Substitutions in an antibody Fv against an Actinomycetes DUF6194 family protein

Target, a DUF6194 family protein from Actinomycetes: MTIVTKNYPGDESSRLERPDMFRVNIPAGKEAFIGWTGHAPGGPAGEDDPSVTDAVIAHPVYGSVGWLAVVNPGKRTGEATRELLRTACQRARARHERRHGA

Starting Fv (heavy chain H: and light chain L:, each numbered sequentially): VH: QVQLLESGGKLVKPGGSLRLSCAASGFTFIDSRMIWIRQAPGKGLEWISYIINVTSPAIYADSLMGRFTISRDNAKNSLYLQMNSLRTEDTAVYYCARSNGKYDGSSPSRFGIEHWGQGTLVTVSS VL: DIVMTQSPLSLPVTPGEPASISCRSSQSLLRSSKKSRLEWYLQKPGQSPQLLIYLGSTRASGVPDRFSGSGSGTDFTLKISRVEAEDAGVYYCMQSVFNYYTFGGGTKVEIK

Here is the predicted structure of the unmutated complex.
């Protein structure tokens, strides 16, 4: 997972140049991605405006590989964002254990 | 053959609490987005909350945050709404509803509330 | 939050004639797929709501083709080409943008 506070080349559609903007990027896994977006990773182009705040959306660049994004989580998505991050951490820990425990 | 059967609606006093239940059948419950919507007598529809599968948390209408909690029990195919600190303006018919959450390879599949229960009446009055 | 405004509030219609209901959103509902996140529901007297249209113009399964949705962005219309008695009820538009839902205030269609 990552938190970004500015636009990058090829990743500018969230419009992070606006004052006090940041985006939380979440490797959510396929099930959570489908649950929030209604489509599989690598499917149709994103349905949401990537610059919208306080909304769980497909990552504008890495949605193709199952990442979600939230620009400025607020009252509506704060808890959802924390849970998505906790689940992403659990998935990463489980992957690490399979590689080193097998 | 989809069925959504709400229960638990009754008369309660202001400040009280009440838990609504929704028994679901005829579809794959874990694949569905489950939703609560209410309608005050003589008024329009108001969305309350939805919950997607067990790996993702719920979303609530701003006006209801902190008082209502949605939850689901996938082993029992059941949806719940815990309502606390009830007010007279919470008097309404409460609908359990469902959107298909499974992607089937077509255009986005999560844009319709396809099935609605019959509703259960909650009355908040002295 | 997005505000959904419907008009008219009440619409008396003679059977066999067309009907048209307007819905306007305070923000664009358009997506990159060129489809708007706008749905239409009918609540017949004494019944639960039922889905008629989603994605602005796609009819739900089992919905007669006399119902059609049109519009894009902020302005949407539901048309009934020839109203039948069973079409009486309250019609609601709804937006499903940004992980929350907002219903319009409703339009009551009455058969004269």
């Amino acid at each position: 997972m990552t938190i970004v506070t500015k636009n990058y080349p090829g990743d500018e559609s969230s419009r992070l140049e606006r004052p006090d903007m940041f985006r939380v990027n979440i490797p959510a896994g396929k099930e959570a991605f489908i649950g929030w977006t209604g489509h599989a990773p690598g499917g149709p182009a994103g349905e949401d405006d990537p610059s919208v705040t306080d909304a769980v959306i497909a990552h504008p660049v890495y949605g193709s590989v199952g990442w979600l994004a939230v620009v400025n989580p607020g009252k509506r998505t704060g808890e959802a964002t924390r849970e998505l991050l906790r689940t992403a951490c659990q998935r990463a820990r489980a992957r690490h254990e399979r590689r080193h425990g097998a | 053959q989809v069925q959504l059967l709400e229960s638990g609606g009754k008369l309660v006093k202001p400040g009280g609490s009440l838990r609504l239940s929704c028994a679901a059948s005829g579809f794959t419950f874990i694949d569905s987005r489950m939703i609560w919507i209410r309608q005050a007598p003589g008024k329009g529809l108001e969305w309350i909350s939805y919950i997607i599968n067990v790996t993702s948390p719920a979303i609530y209408a701003d006006s209801l945050m902190g008082r209502f909690t949605i939850s689901r029990d996938n082993a029992k195919n059941s949806l719940y709404l815990q309502m606390n600190s009830l007010r007279t303006e919470d008097t309404a018919v409460y609908y359990c509803a469902r959107s298909n959450g499974k992607y089937d390879g077509s255009s986005p599949s999560r844009f319709g509330i396809e099935h609605w229960g019959q509703g259960t009446l909650v009355t908040v009055s002295s | 939050d997005i505000v959904m405004t419907q008009s008219p509030l009440s619409l008396p219609v003679t059977p066999g004639e067309p009907a048209s209901i307007s819905c306007r959103s305070s923000q664009s509902l358009l997506r990159s797929s060129k489809k708007s996140r706008l749905e239409w529901y009918l609540q017949k007297p004494g019944q639960s709501p039922q889905l008629l249209i989603y994605l602005g113009s796609t009819r739900a399964s089992g919905v007669p083709d006399r119902f059609s949705g049109s519009g894009s962005g902020t302005d949407f219309t539901l048309k009934i080409s020839r109203v039948e008695a069973e079409d009486a009820g309250v019609y609601y538009c709804m937006q499903s943008v940004f992980n929350y839902y907002t219903f319009g205030g409703g339009t009551k269609v009455e058969i004269k």

Every binding outcome here was judged from the interface of a predicted structure, and nothing was measured.

1. L:S33N, in CDR-L1, was predicted to be neutral. L:Ser33 had no consistent partner, whereas the longer asparagine reached target Glu47, and neighbouring L:Ser32 gained a hydrogen bond to the backbone of that residue. These contacts brought no net advantage, and the starting design remained the current lead.

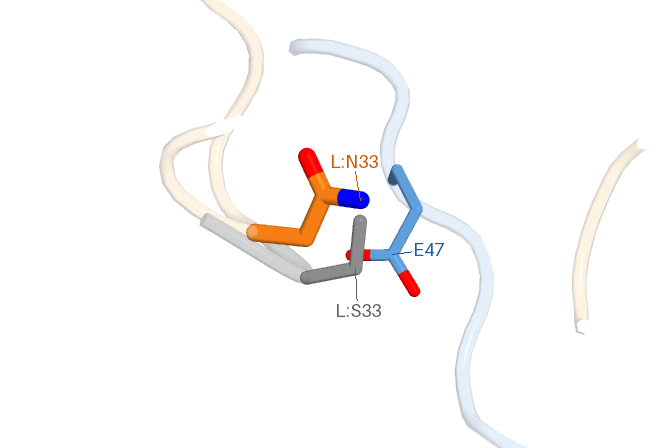
L:S33N beside target Glu47, with the old side chain in gray, the new one in orange and the target in blue. Each close-up shows one of several predicted models, with close polar atoms joined by dashes; some don't hold up in repeat predictions, and the text doesn't count them.

2. With H:T55I in CDR-H2, predicted affinity was essentially unchanged. H:Thr55 had grazed target Glu83 and Thr87, and the more hydrophobic isoleucine settled against the latter. L:Ser32 also bonded to the target Glu47 backbone and L:Phe98 met target Asp48, but the substitution was not kept.

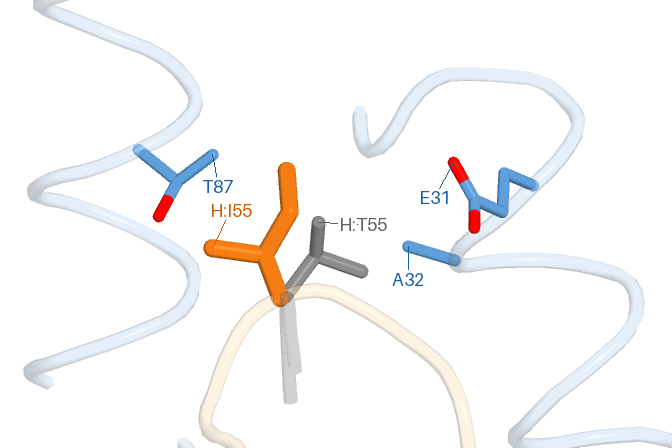
H:T55I with target Glu31, Ala32 and Thr87.

3. The variant combining H:R33L and L:F98G ranked far lower. In the current lead, H:Arg33 of CDR-H1 hydrogen-bonded to the backbone of target Gly35, and L:Phe98 of CDR-L3 rested on target Val52. The variant could not be placed reliably on the target. Leucine cannot donate that hydrogen bond and glycine has no side chain to cover a valine, so either loss could have been responsible.

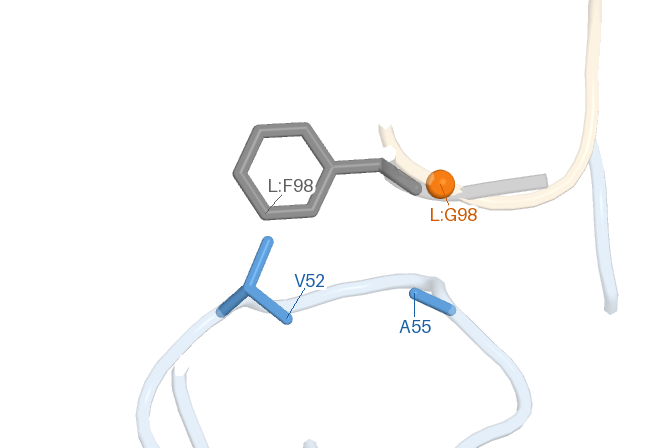
L:F98G with target Val52 and Ala55.

4. H:S56T and H:S99A together were predicted to be tolerated, without benefit. Neither serine had held a regular contact. H:Thr56 in CDR-H2 only brushed target Ala32 and Trp36, while H:Ala99 in CDR-H3 stayed unengaged. L:Ser32 also came against target Glu47. These conservative substitutions probably lay too far from the main contacts to matter.

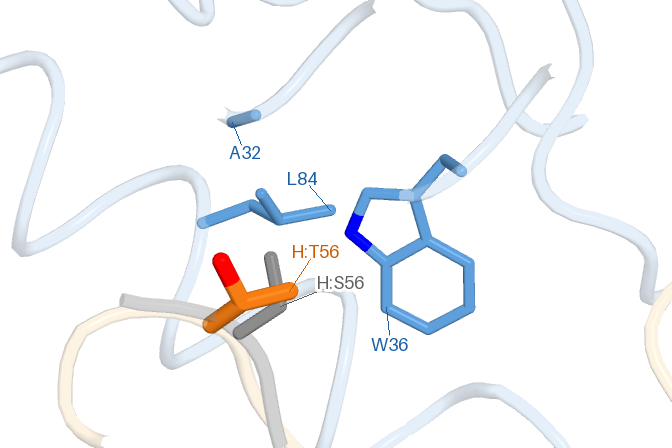
H:S56T near target Ala32, Trp36 and Leu84.

5. H:Y50D, L:N99D and L:Y100D sharply decreased predicted affinity, leaving no dependable model of the complex. H:Tyr50 had skimmed target Trp36, and L:Tyr100 had lain against target Arg76. L:Asn99 had nestled among target Trp36, Ala55 and Val56, hydrogen-bonding to the valine's backbone. Burying carboxylates around this largely nonpolar patch was plausibly costly, even with an arginine nearby.

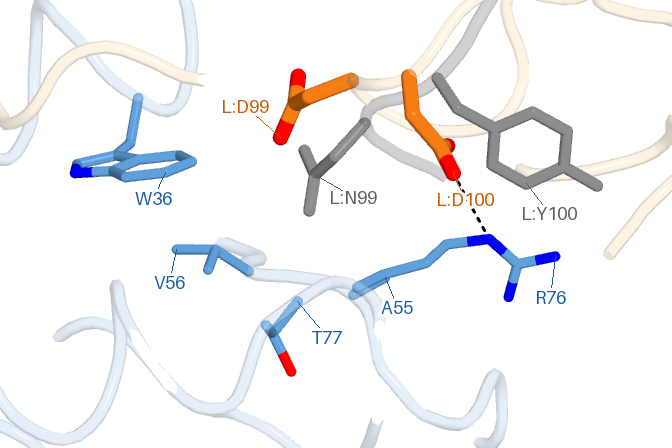
L:N99D and L:Y100D with target Trp36, Ala55, Val56 and Arg76.

6. The combination of H:R33V, H:P108N and H:R110L was predicted to be strongly deleterious. Both arginines had hydrogen-bonded to target backbone, H:Arg33 at Gly35 and H:Arg110 at Ile34 and Gly35, while H:Pro108 had made only glancing contact. Removing both donors from this stretch of helix may explain why no convincing binding mode emerged.

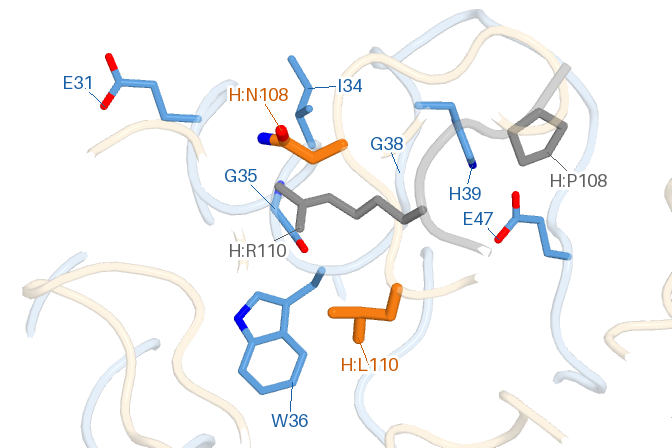
H:P108N and H:R110L, overlaid on the earlier design's pose, with target Ile34, Gly35, Gly38 and Glu47.

7. Pairing H:R33H with L:N99L was expected to hurt binding, and the variant's placement was uncertain. Histidine may have been too short to replace the arginine's bond to target Gly35. Leucine, though chemically suited to target Trp36 and Val56, lacked the asparagine's hydrogen-bonding amide. The two effects could not be separated.

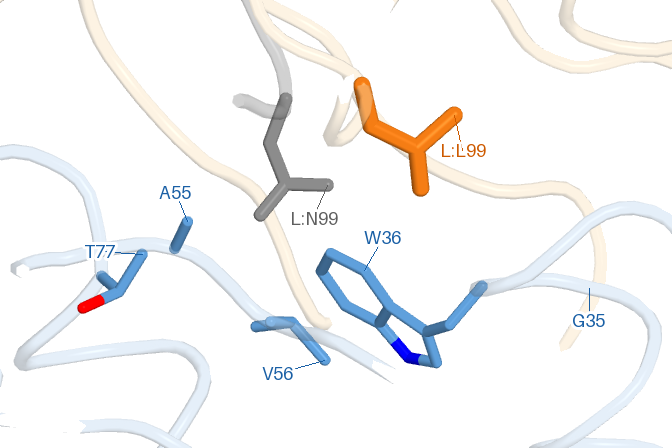
L:N99L among target Trp36, Ala55, Val56 and Thr77.

8. L:R31L and L:F98H greatly increased predicted affinity, and this variant became the current lead. L:Leu31 kept the arginine's contact with target Glu47 but gave up its salt bridge to target Asp48. L:His98 rested on target Val52 as phenylalanine had, and H:Phe111 newly engaged target Thr37 and Gly38. The smaller side chains may have let CDR-H3 settle closer, though neither substitution could be credited alone.

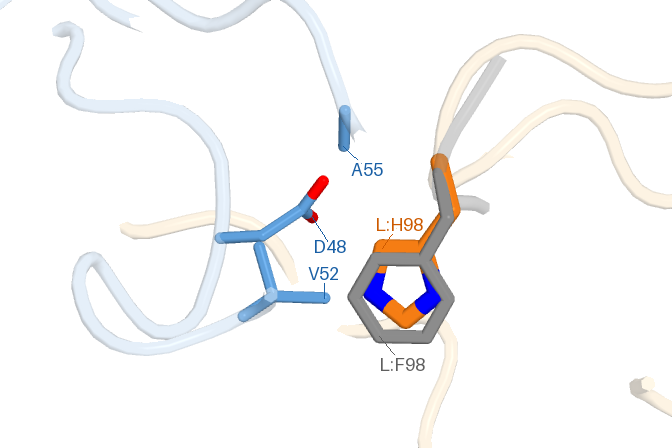
L:F98H with target Asp48, Val52 and Ala55.

9. A variant carrying H:R33V, H:Y50V and H:S56K ranked far lower than the new lead and gave no trustworthy bound arrangement. H:Tyr50 had been marginal at target Trp36, and H:Ser56 had lacked a stable partner. Losing the bond from H:Arg33 to target Gly35 was therefore the simplest explanation, although the other substitutions may have contributed.

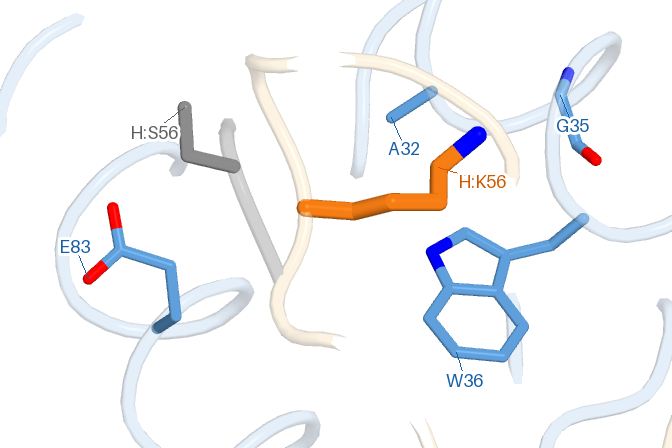
H:S56K near target Ala32, Gly35, Trp36 and Glu83.

10. On its own, H:P57A in CDR-H2 was predicted to be beneficial, and it was carried forward. In the current lead, the proline had leaned on target Ala80 and Glu83; alanine instead sat against target Trp36. Removing the proline ring may have relaxed the loop enough to fit a small methyl group against the indole.

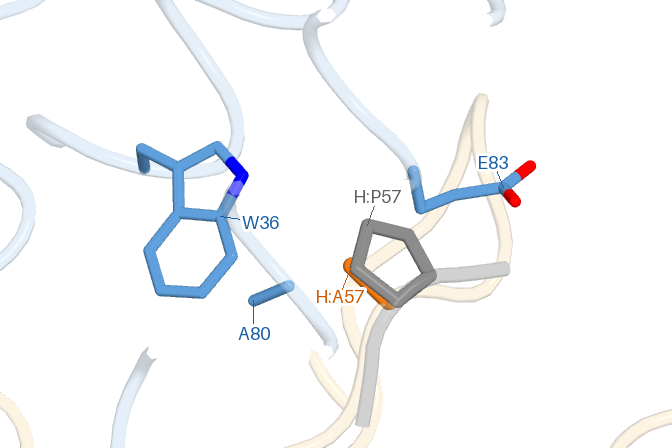
H:P57A with target Trp36, Ala80 and Glu83.

11. Predicted affinity decreased with H:P108Y and L:Y100W. H:Tyr108 pressed against target His39 and Glu47, where proline had only grazed the glutamate. L:Trp100 retained the tyrosine's contact with target Arg76, but H:Ile59 lost its own contact with that arginine. The larger rings may have disturbed an existing fit while adding contacts of their own.

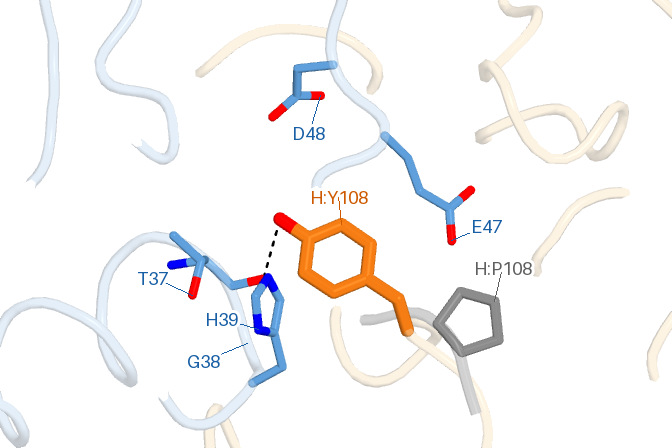
H:P108Y with target Gly38, His39 and Glu47.

12. H:V54D with H:F111Y was predicted to be damaging. H:Val54 had lain against target Glu31, whereas aspartate merely brushed target Ala32, perhaps repelled by the glutamate. H:Tyr111 lost the phenylalanine's contact with target Thr37, suggesting that the added hydroxyl fitted poorly, and H:Thr55 parted from target Thr87. Either substitution could have caused the decline.

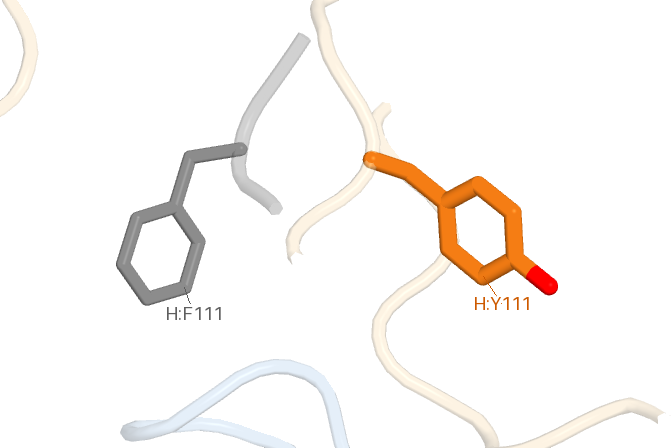
H:F111Y, with the old binder overlaid on the new pose and no target residue near enough to be drawn.

13. Together, H:R33G, H:F111V and L:Y100W were expected to hurt binding severely. H:Gly33 and H:Val111 no longer reached target Gly35 and Thr37, while L:Trp100 contacted target Ala55 as well as Arg76. The Fv shifted, separating H:Ile52 from target Gly35, L:Arg37 from target Asp48 and L:Asn99 from target Ala55. It also brought H:Asp62 near the like charge of target Asp54. New contacts from H:Tyr50 to target Trp36 and from the H:Tyr60 backbone to target Arg76 apparently could not compensate.

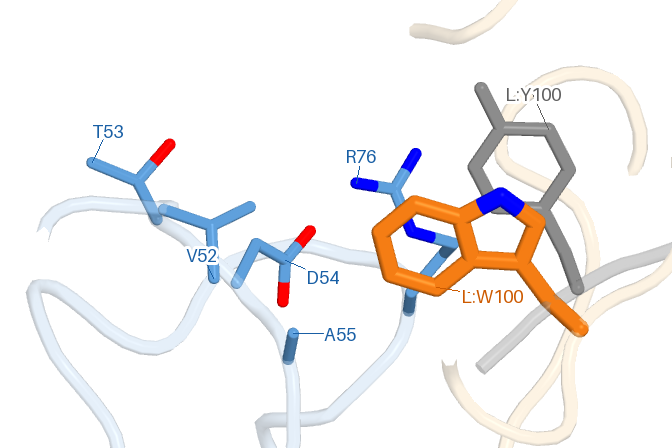
L:Y100W with target Val52, Asp54, Ala55 and Arg76.

14. The variant with H:I52L, H:Y103R and H:F111Y ranked lower. H:Leu52 preserved the packing against target Gly35 and Trp36. H:Arg103, however, traded the tyrosine's contacts with target His39 and Ala40 for a faint one with target Ile34, and H:Tyr111 left target Thr37. H:Ile59 also lost target Thr77, and H:Thr55 moved from target Thr87 to Ala32. The contacts pointed toward the CDR-H3 substitutions without isolating either.

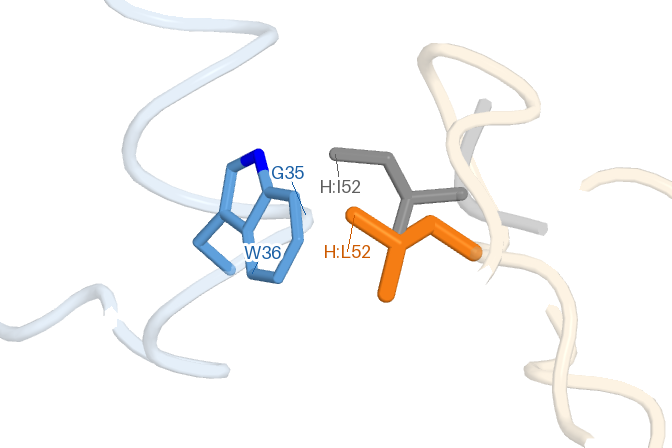
H:I52L against target Gly35 and Trp36.

15. H:Y50I, H:Y103S and L:S32Y were predicted to be neutral as a set and were not kept. H:Ile50 made no lasting contact, and H:Ser103 replaced ring packing with a main-chain hydrogen bond to target Gly38. L:Tyr32 kept the main-chain bond to target Glu47 and reached target Pro50, but lost the bond to target Gly46. H:Pro108 closed on target Glu47, while H:Thr55 and H:Phe111 left target Thr87 and Thr37, respectively. Gains and losses may have cancelled.

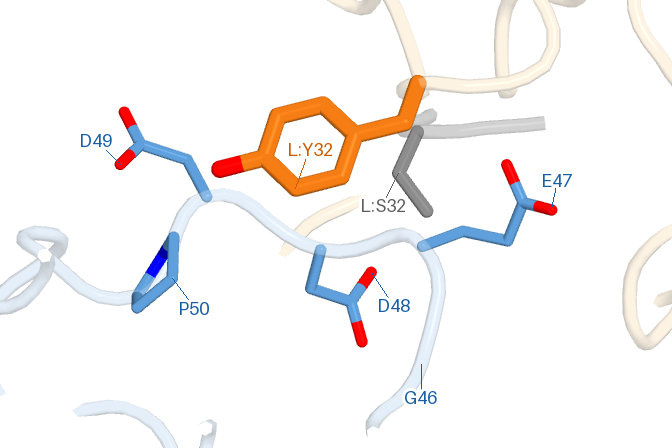
L:S32Y along target Gly46, Glu47, Asp48 and Pro50.

16. Introducing H:I59E and L:R37Y caused a large decrease in predicted affinity, with no reliable docking arrangement. H:Ile59 had spanned target Trp36, Arg76 and Thr77, and L:Arg37 had formed a salt bridge with target Asp48. Glutamate put a charge at a hydrophobic contact and tyrosine removed a complementary charge, so both were plausible causes.

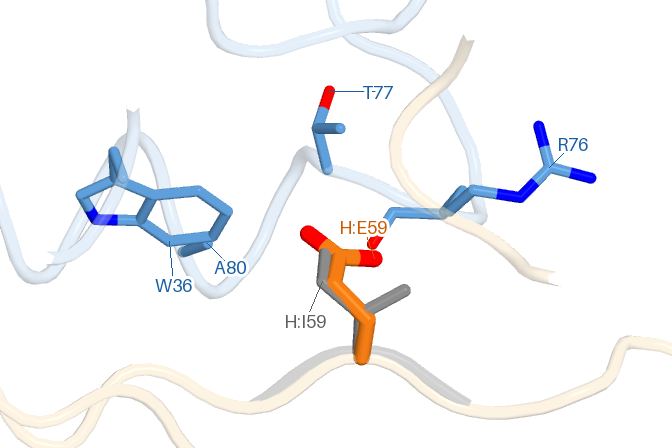
H:I59E, overlaid on the earlier design's pose, with target Trp36, Arg76, Thr77 and Ala80.

17. H:S109G, H:R110Y and L:S33N were predicted to be advantageous, and all three entered the current lead. H:Gly109 only skimmed target Gly38 and Ala45, where serine had sat against the former. H:Arg110 had already lost its original contacts, and tyrosine made no stable ones. L:Asn33 met target Gly46, and L:Leu31 moved from target Glu47 to Gly46 and Asp48, while H:Thr55 and H:Tyr103 released target Thr87 and His39. These contacts did not clearly explain the gain. L:S33N alone had been neutral earlier, suggesting a role for the CDR-H3 pair or the changed background.

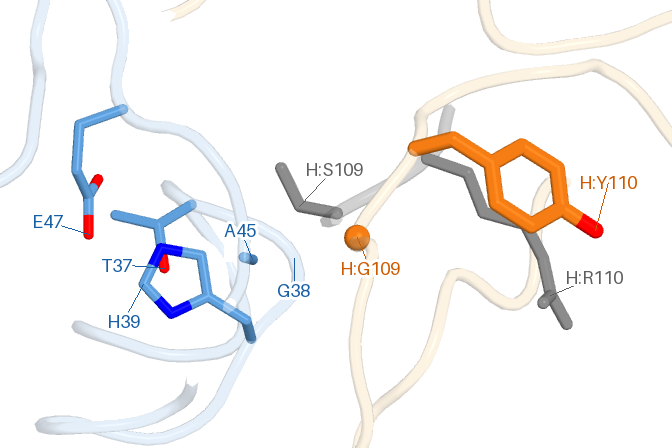
H:S109G and H:R110Y with target Gly38, His39, Ala45 and Glu47.

18. With H:V54I, H:G101I and L:A60F, the variant ranked about level with the current lead and was not adopted. H:Ile54 contacted target Glu31 as valine had, and position 60 in CDR-L2 remained unengaged. H:Ile101 turned a marginal contact into packing against target Ile34 and Gly38, and H:Tyr103 gained target Glu31. The extra hydrophobic bulk brought no predicted benefit.

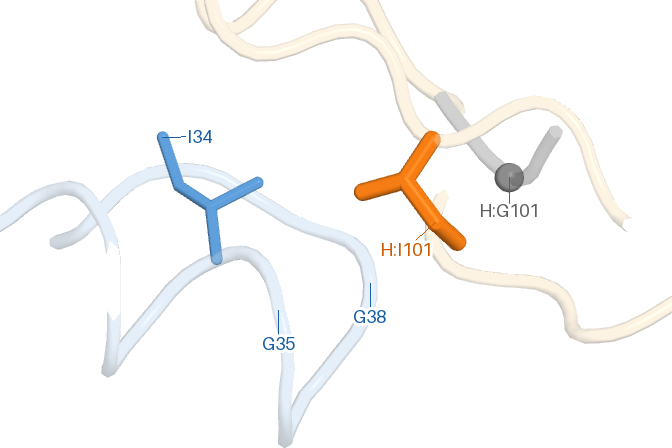
H:G101I with target Ile34, Gly35 and Gly38.

The best design overall was variant 17, carrying H:P57A, H:S109G, H:R110Y, L:R31L, L:S33N and L:F98H. It ranked far higher than the starting Fv, and its interface was predicted with confidence.

Final design: VH: QVQLLESGGKLVKPGGSLRLSCAASGFTFIDSRMIWIRQAPGKGLEWISYIINVTSAAIYADSLMGRFTISRDNAKNSLYLQMNSLRTEDTAVYYCARSNGKYDGSSPGYFGIEHWGQGTLVTVSS VL: DIVMTQSPLSLPVTPGEPASISCRSSQSLLLSNKKSRLEWYLQKPGQSPQLLIYLGSTRASGVPDRFSGSGSGTDFTLKISRVEAEDAGVYYCMQSVHNYYTFGGGTKVEIK

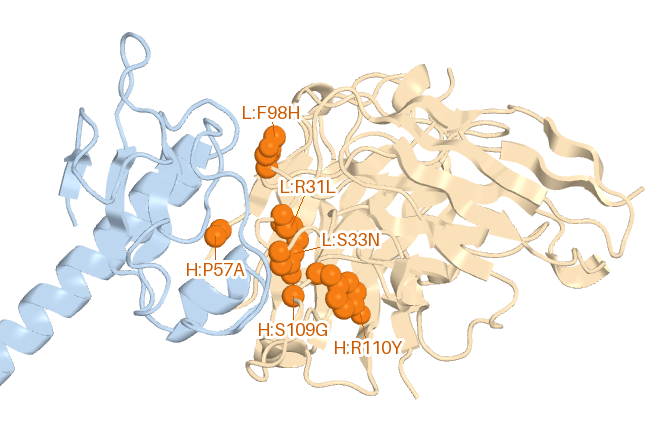
The whole final complex, with the target in pale blue, the binder in pale orange and side chains that differ from the start as orange spheres.

Against this target, the predictions favored compact, uncharged side chains around target Trp36. These were aliphatic residues at H:Ile52 and H:Ile59, a small one at H:Ala57, and an amide at L:Asn99, which also bonded to the target Val56 backbone. Only H:P57A was shown to help as a single substitution. Nearby, the predictions favored a long hydrogen-bond donor at H:Arg33 for the target Gly35 backbone, and a nonpolar ring at H:Phe111 against target Thr37 and Gly38. Every variant that replaced H:Arg33, H:Phe111 or L:Asn99 ranked lower, though each carried other substitutions too.

The best design kept complementary charges, with L:Arg37 facing target Asp48, and H:Asp62 and L:Asp1 facing target Arg76, against which L:Tyr100 also lay. Not every salt bridge was needed, since the largest predicted gain paired an uncharged L:Leu31 on the target's acidic loop with L:His98 on target Val52.

The predictions argued against combinations that put acidic residues around target Trp36 or beside target Glu31, or that enlarged L:Tyr100 to tryptophan. They favored preserving the fit around target Gly35 and Trp36 over simply adding contacts, which repeatedly left predicted affinity unchanged.